# Comparing nanobody mutations against a molybdopterin synthase sulfur carrier subunit

The surface this nanobody covers combines strands bearing exposed phenylalanines, a partly polar helical edge, and loops that include a methionine near the C-terminus. It belongs to the molybdopterin synthase sulfur carrier subunit of Gammaproteobacteria. Every structure and binding effect described here is computed, not measured.

Target sequence: MMFSIQYFASVREQLGSAGETLEASGQIHTVADLTAMLAARGGAWTVLEDRHAVLVAVDQTVADRNRALTGHEEVAFFPPMTGG

Starting nanobody: DVQLVESGGGLVQAGGSLRLSCAASGFTVSSSDMYWGRQAPGKGREWVSGIFSDGGKIYYASSVKGRFTISRDNAKNTLYLQMNNLKPEDTALYYCATPLSRSRPVGDDTLYWGQGTQVTVSS

Predicted starting complex, target first:
Amino acid sequence: MMFSIQYFASVREQLGSAGETLEASGQIHTVADLTAMLAARGGAWTVLEDRHAVLVAVDQTVADRNRALTGHEEVAFFPPMTGG
Amino acid sequence: DVQLVESGGGLVQAGGSLRLSCAASGFTVSSSDMYWGRQAPGKGREWVSGIFSDGGKIYYASSVKGRFTISRDNAKNTLYLQMNNLKPEDTALYYCATPLSRSRPVGDDTLYWGQGTQVTVSS
């Protein structure tokens, strides 16, 4: 499985990364699964599981954490406008 | 001084179209993350669409994907939202925003936004 991941705005700043290509050999079936794998890195990465602070988009459309992944998607993480 | 001025709202029948404009001053639209949001009466703010500065990557809420198109005109320093196939549930105050702050904590972005432009979709 190969994901193109982008981090924007305060998410980019907190993680210190604008994005990455993630090759995963595990069982990733949903956005929540992908997010948990990234968050398992610890530290600043744990914020990705905070649904009130971070929105996720899949292939240019905002998605909930139940959204199914097939392993070729572009996934983006960014703060919500309404999170303030 | 950062200013965002929305225009182009109005009353439209379901199935109709509107194009919203967001005229920006005090910063450059093409080099900034820019968002459209909306707030319906009695509801919280909803993220609608965004265009991000790096590579101009574009994202949409699932409720508007395929109907709305975000764009920008760098010569006019203006952000646009083309809204097609409008539905009564699209009725809201629409506003553009930008997170110009270099905040470290996620969700602690300082947003600059305009006063908004009202869109009302009748059935």

Residues are numbered sequentially along each chain, not by an antibody scheme. Initially, the binder's CDR2 loop lies over target F8, its CDR3 loop meets the helix around target S10, and binder Y35, W47 and L111 surround target M81. Each step is compared with the parent sequence, meaning the best design so far.

## Step 1: T110R

What happens when a CDR3 threonine becomes a long, positively charged arginine?

Result: T110R ranks higher and is carried forward. Neither side chain holds a lasting contact with the target. Binder R102 no longer sits near the like-charged target R12, so reduced repulsion may contribute indirectly.

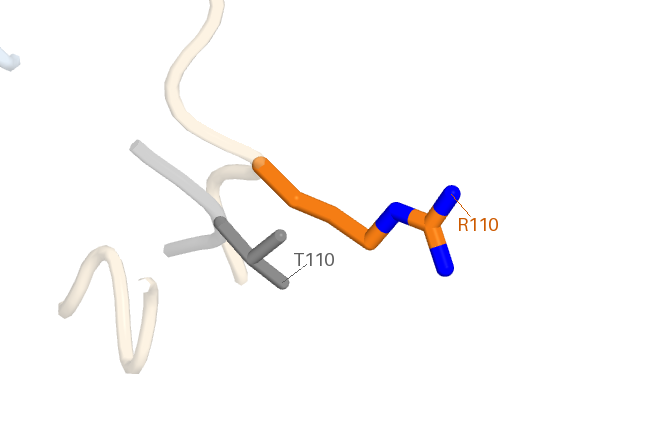
T110R is shown with the old side chain gray and the new one orange; target residues, blue in close-ups, are too distant to appear here. Throughout, dashed lines are the polar contacts of just the one model drawn; the text counts only contacts that most of the models share.

## Step 2: F52T

Can a small, polar threonine stand in for a CDR2 phenylalanine?

Result: F52T brings a large predicted loss and is dropped. The parent's ring rests against target F8 and F78, whereas the variant cannot be placed reliably on the target. Threonine is probably too small to cover this aromatic patch.

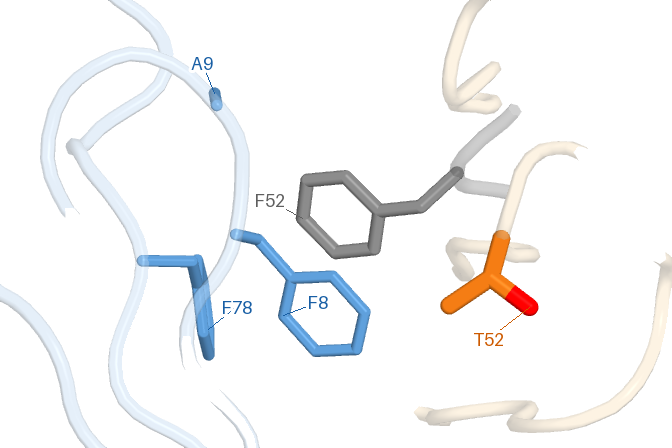
F52T is shown with target F8, A9 and F78.

## Step 3: F52L

How does hydrophobic leucine fare at the same position?

Result: F52L ranks lower, so F52 stays. Leucine keeps the contact with target F8 but misses F78. Binder K57 also loses target F8 and binder Y59 loses target F78, although binder K65 gains packing against target T61. Hydrophobicity alone seems insufficient without the ring's reach and flat face.

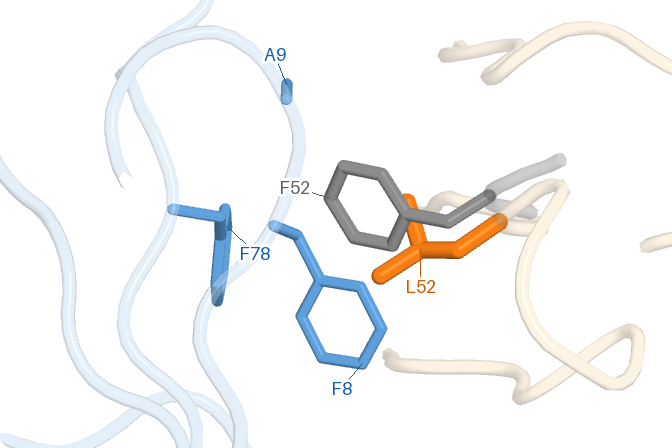
F52L appears beside target F8, A9 and F78.

## Step 4: Y35T and V106T

What follows from placing threonine in both CDR1 and CDR3?

Result: Y35T with V106T ranks about level, and the parent sequence stands. Binder T35 touches target M81 as the tyrosine does. Binder V106 nestles among target S10, V11, Q14, V47 and A53, while T106 has no persistent partner. The contacts do not explain why the pair is tolerated.

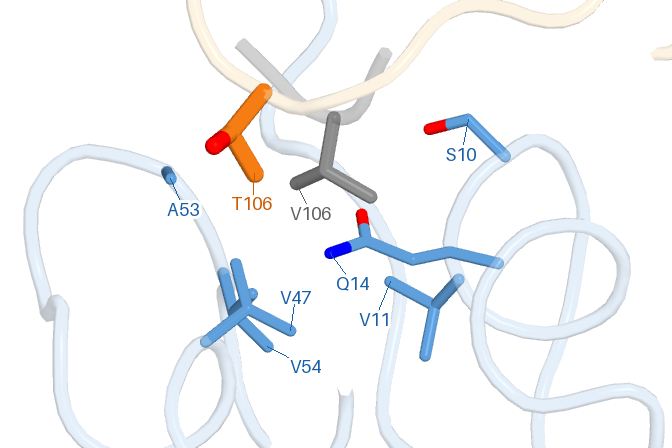
V106T is shown with target S10, V11, Q14, V47, A53 and V54.

## Step 5: D33N and K57V

What if a CDR1 aspartate and a CDR2 lysine both give up their charges?

Result: Together, D33N and K57V rank far lower and are discarded. In the parent, binder D33 only grazes target A9, while binder K57 lies against target F8 and forms a salt bridge with E74. The variant has no dependable binding geometry. Losing the bridge is a plausible cause, but neither mutation is tested alone.

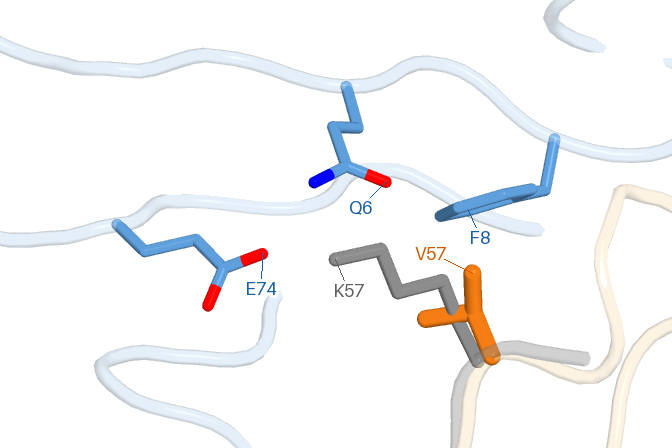
K57V is shown with target Q6, F8 and E74.

## Step 6: D109Y

How does a bulky tyrosine compare with a short aspartate in CDR3?

Result: The predicted loss from D109Y is large, and D109 remains. The aspartate only brushes target S10 and P79 in the parent, yet the variant's placement becomes uncertain. The ring may crowd the space where CDR3 meets the target: light contact need not mean spare room.

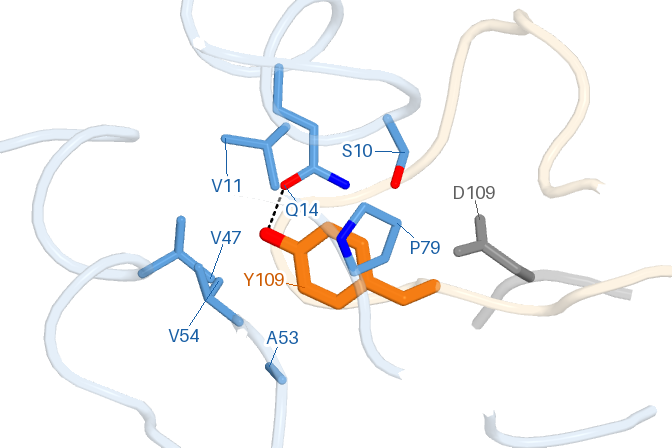
D109Y appears with nearby target residues, including S10, V11 and P79.

## Step 7: D33F and Y59T

What comes of adding a ring to CDR1 while removing one from CDR2?

Result: D33F with Y59T ranks far lower, and neither is kept. Binder Y59 spans target F8, A57, Q60, A76 and F78, whereas binder D33 scarcely reaches target A9. No reliable complex emerges for the variant. Removing the broad tyrosine contact is the likelier cause, though the new phenylalanine could contribute.

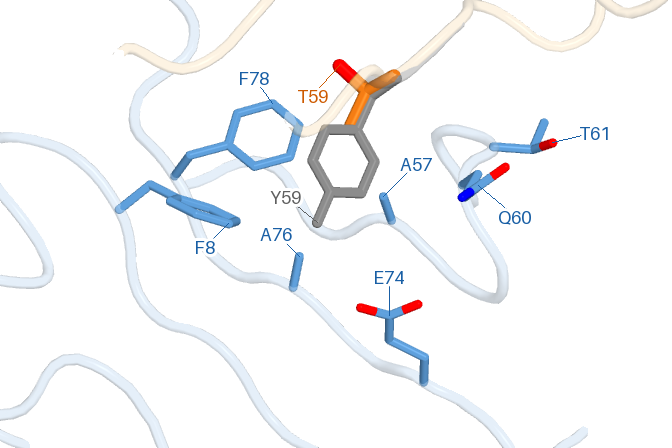
Y59T, overlaid on the parent's pose, is shown with target residues including F8, A57, Q60, A76 and F78.

## Step 8: L111I

Does moving the branch point of a CDR3 side chain matter?

Result: L111I gives a predicted gain and joins the parent sequence. Leucine contacts target M81, and isoleucine reaches both M81 and T82. Since size and hydrophobicity hardly change, a closer fit to this target loop is the likely reason.

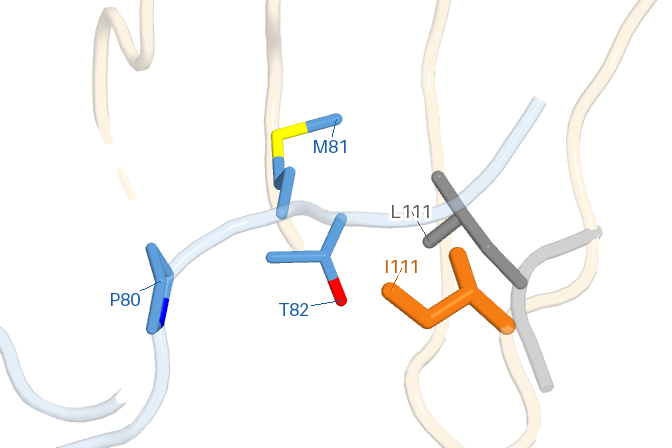
L111I is shown with target P80, M81 and T82.

## Step 9: Y59Q

Can flexible, polar glutamine do the job of the CDR2 tyrosine?

Result: Y59Q ranks far lower and is set aside. The ring that covers target F8, A57, Q60, A76 and F78 is gone, and the modelled arrangement is no longer trustworthy. This single mutation supports the reading of step 7: the target's strands appear to need a broad aromatic partner.

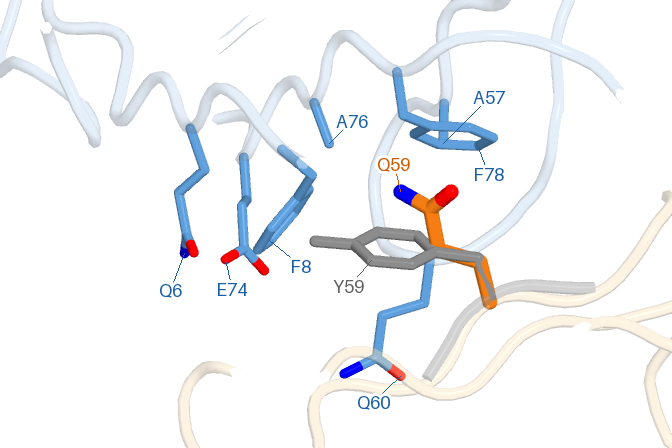
Y59Q, overlaid on the parent's pose, appears with target residues including F8, A57, Q60, A76 and F78.

## Step 10: V106S

What does exchanging the CDR3 valine for serine do?

Result: A large predicted loss follows V106S, so valine stays. It fills the niche formed by target S10, V11, Q14, V47 and A53, with a backbone hydrogen bond to Q14. The serine variant finds no convincing placement. Threonine, tolerated alongside Y35T in step 4, shares valine's branched shape, so size and shape may matter more than strict hydrophobicity.

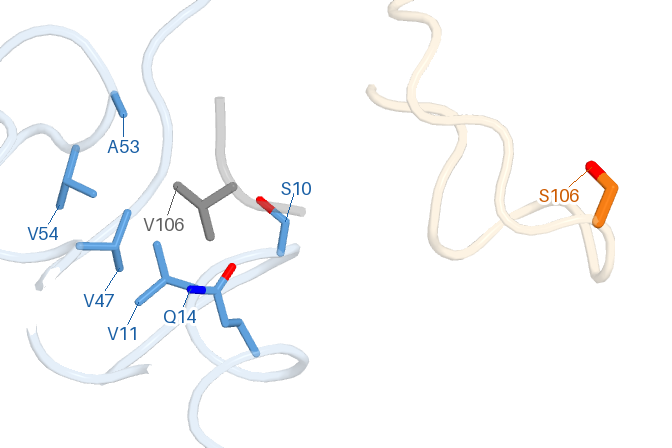
V106S, overlaid on the parent's pose, is shown with target S10, V11, Q14, V47, A53 and V54.

## Step 11: I58G

What happens when a CDR2 isoleucine loses its whole side chain?

Result: I58G ranks higher and is adopted. Isoleucine only skims target Q60, while glycine makes a backbone hydrogen bond to it. Binder D33 now rests on target A9, and binder S53 hydrogen-bonds to target R12. Binder K57 trades target F8 for Q60, and binder D54 also leaves F8. Glycine's flexibility may let the loop settle more favorably.

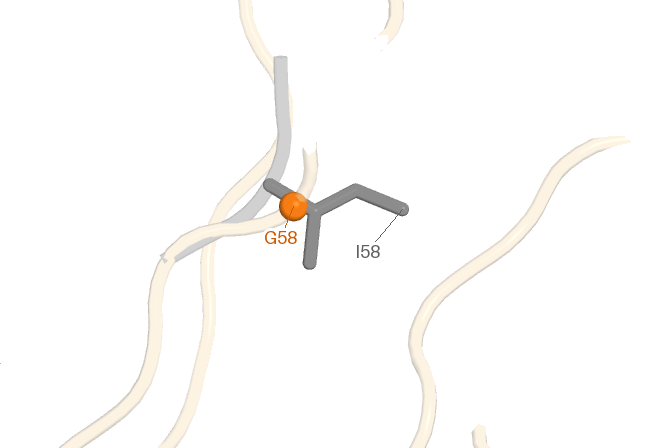
I58G is shown with no target residue close enough to be drawn.

## Step 12: S53A

How much does the hydroxyl of a CDR2 serine contribute?

Result: S53A leaves the ranking essentially unchanged and is not carried forward. The hydrogen bond to target R12 disappears, but binder D54 regains target F8 and binder Y59 hydrogen-bonds to target E74. Either these changes compensate, or the serine's bond is worth little.

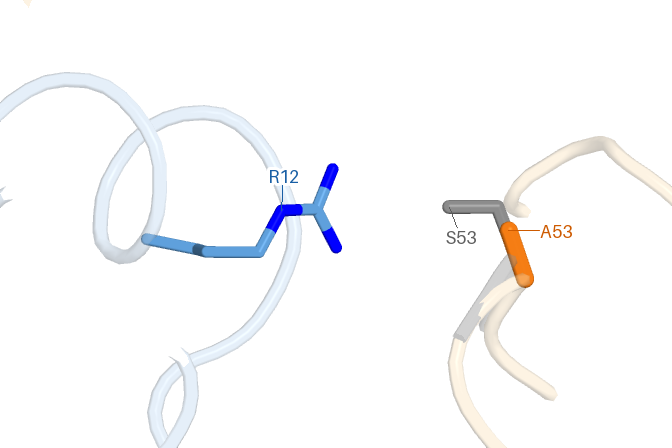
S53A is shown beside target R12.

## Step 13: F52Y

What is the effect of adding a hydroxyl to the CDR2 phenylalanine?

Result: F52Y produces a large predicted loss and is rejected. Tyrosine still meets target F8 and F78, and the D54 and Y59 contacts gained in step 12 appear here too, so the contacts do not explain the drop. One possibility is the cost of burying a hydroxyl without a partner.

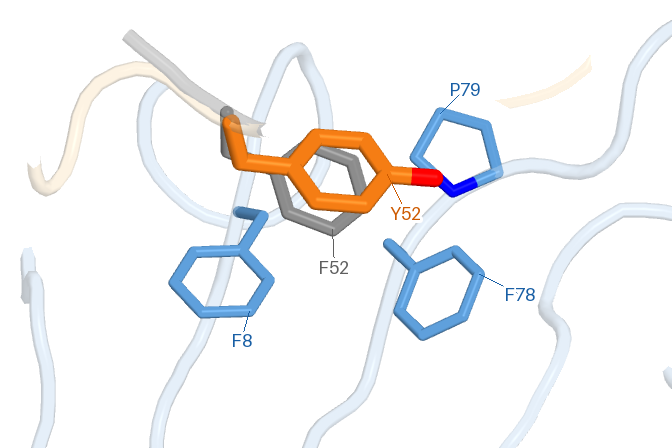
F52Y appears with target F8, F78 and P79.

## Step 14: S32A and L100K

How does the design respond to alanine in CDR1 and lysine in CDR3?

Result: S32A with L100K yields a predicted gain, and both enter the parent sequence. Neither position engages the target consistently, before or after. Binder R102 gains packing against target E13 and binder D109 against target P79, while binder W47 loses target M81. The effect looks indirect and cannot be assigned to either mutation.

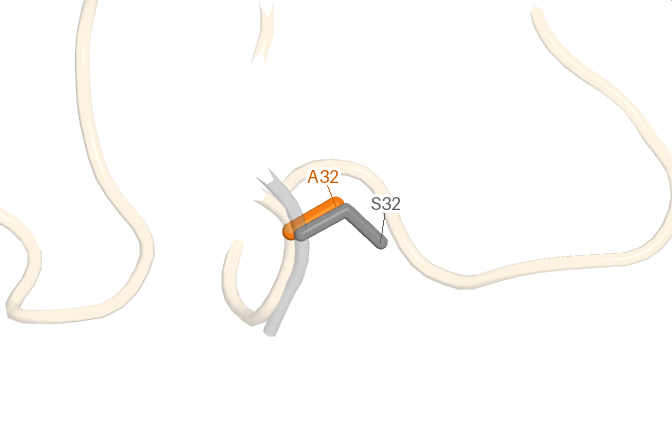
S32A is shown with no target residue near enough to appear.

## Step 15: K57F and R104N

What if positive residues in CDR2 and CDR3 become phenylalanine and asparagine?

Result: K57F with R104N ranks far lower, leaving the parent sequence in place. Binder F57 touches target F8, Q60, E74 and A76 but cannot form lysine's salt bridge with E74. Binder N104 loses arginine's faint contact with target S10.

The nanobody also shifts. Despite new contacts, including a salt bridge from binder D54 to target R12, binder Y59 loses target F8 and binder W47 loses target F78. The missing E74 bridge and disturbed aromatic packing may outweigh the additions, though the mutations' separate roles are unknown.

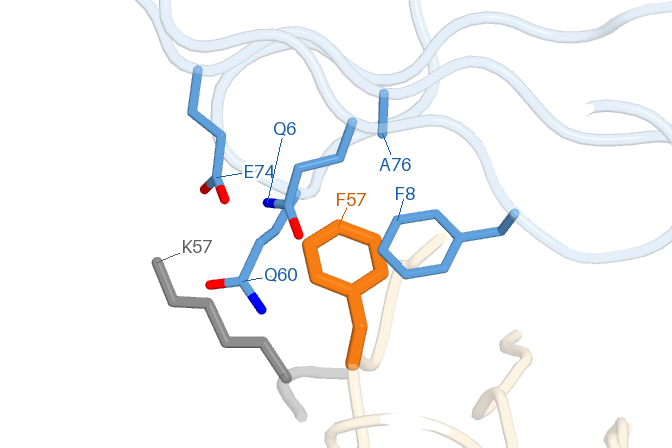
K57F is shown with target Q6, F8, Q60, E74 and A76.

## Step 16: V106F

How does a larger hydrophobic side chain compare with the CDR3 valine?

Result: V106F ranks lower and is not retained. Phenylalanine touches only target S10, giving up V11, Q14, V47 and A53 along with the backbone hydrogen bond. Binder D109 also loses its hydrogen bond to target S10 and its contact with P79. The ring seems too large for the niche.

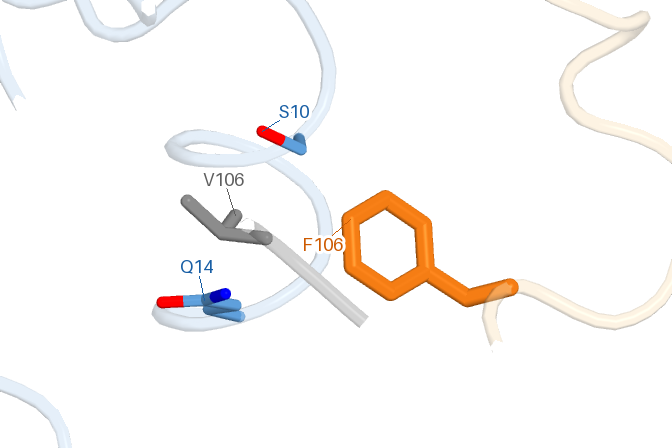
V106F is shown with target S10 and Q14, with the parent overlaid on the variant's pose.

## The resulting design

The best design overall carries S32A, I58G, L100K, T110R and L111I. It ranks far higher than the start, and its interface is predicted with confidence.

Final sequence: DVQLVESGGGLVQAGGSLRLSCAASGFTVSSADMYWGRQAPGKGREWVSGIFSDGGKGYYASSVKGRFTISRDNAKNTLYLQMNNLKPEDTALYYCATPKSRSRPVGDDRIYWGQGTQVTVSS

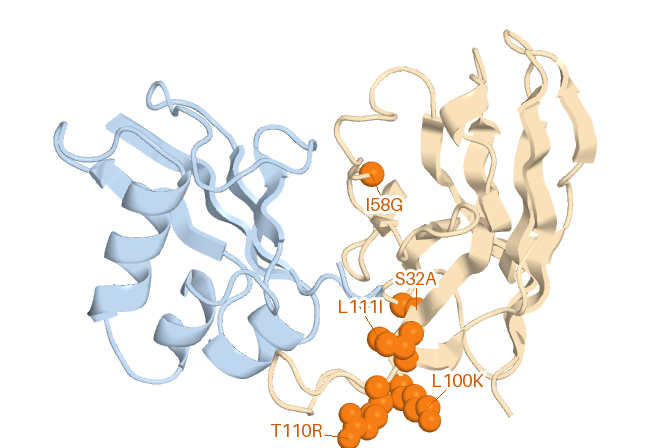
The whole final complex shows the target in pale blue, the binder in pale orange, and side chains that differ from the start as orange spheres.

## What this target wants from a binder

The predictions favor aromatic cover over target F8 and F78: phenylalanine at binder position 52 and tyrosine at 59, with framework W47 alongside. Nearby, they favor glycine at 58, which joins binder Y60 in backbone hydrogen bonding to the target's Q60 loop. Lysine at 57 pairs with target E74 and seems worth keeping, although it is only replaced in double mutants.

In CDR3, the predictions favor a compact, branched valine at 106 against the target's helical edge, aspartate over tyrosine at 109, and isoleucine at 111 against target M81. Arginine at 110 and the A32 and K100 pair appear to help indirectly.

The changes to avoid, by these predictions, are removing the ring at binder position 52 or 59, adding a hydroxyl at 52, shrinking 106 to serine, and placing a bulky ring at 106 or 109.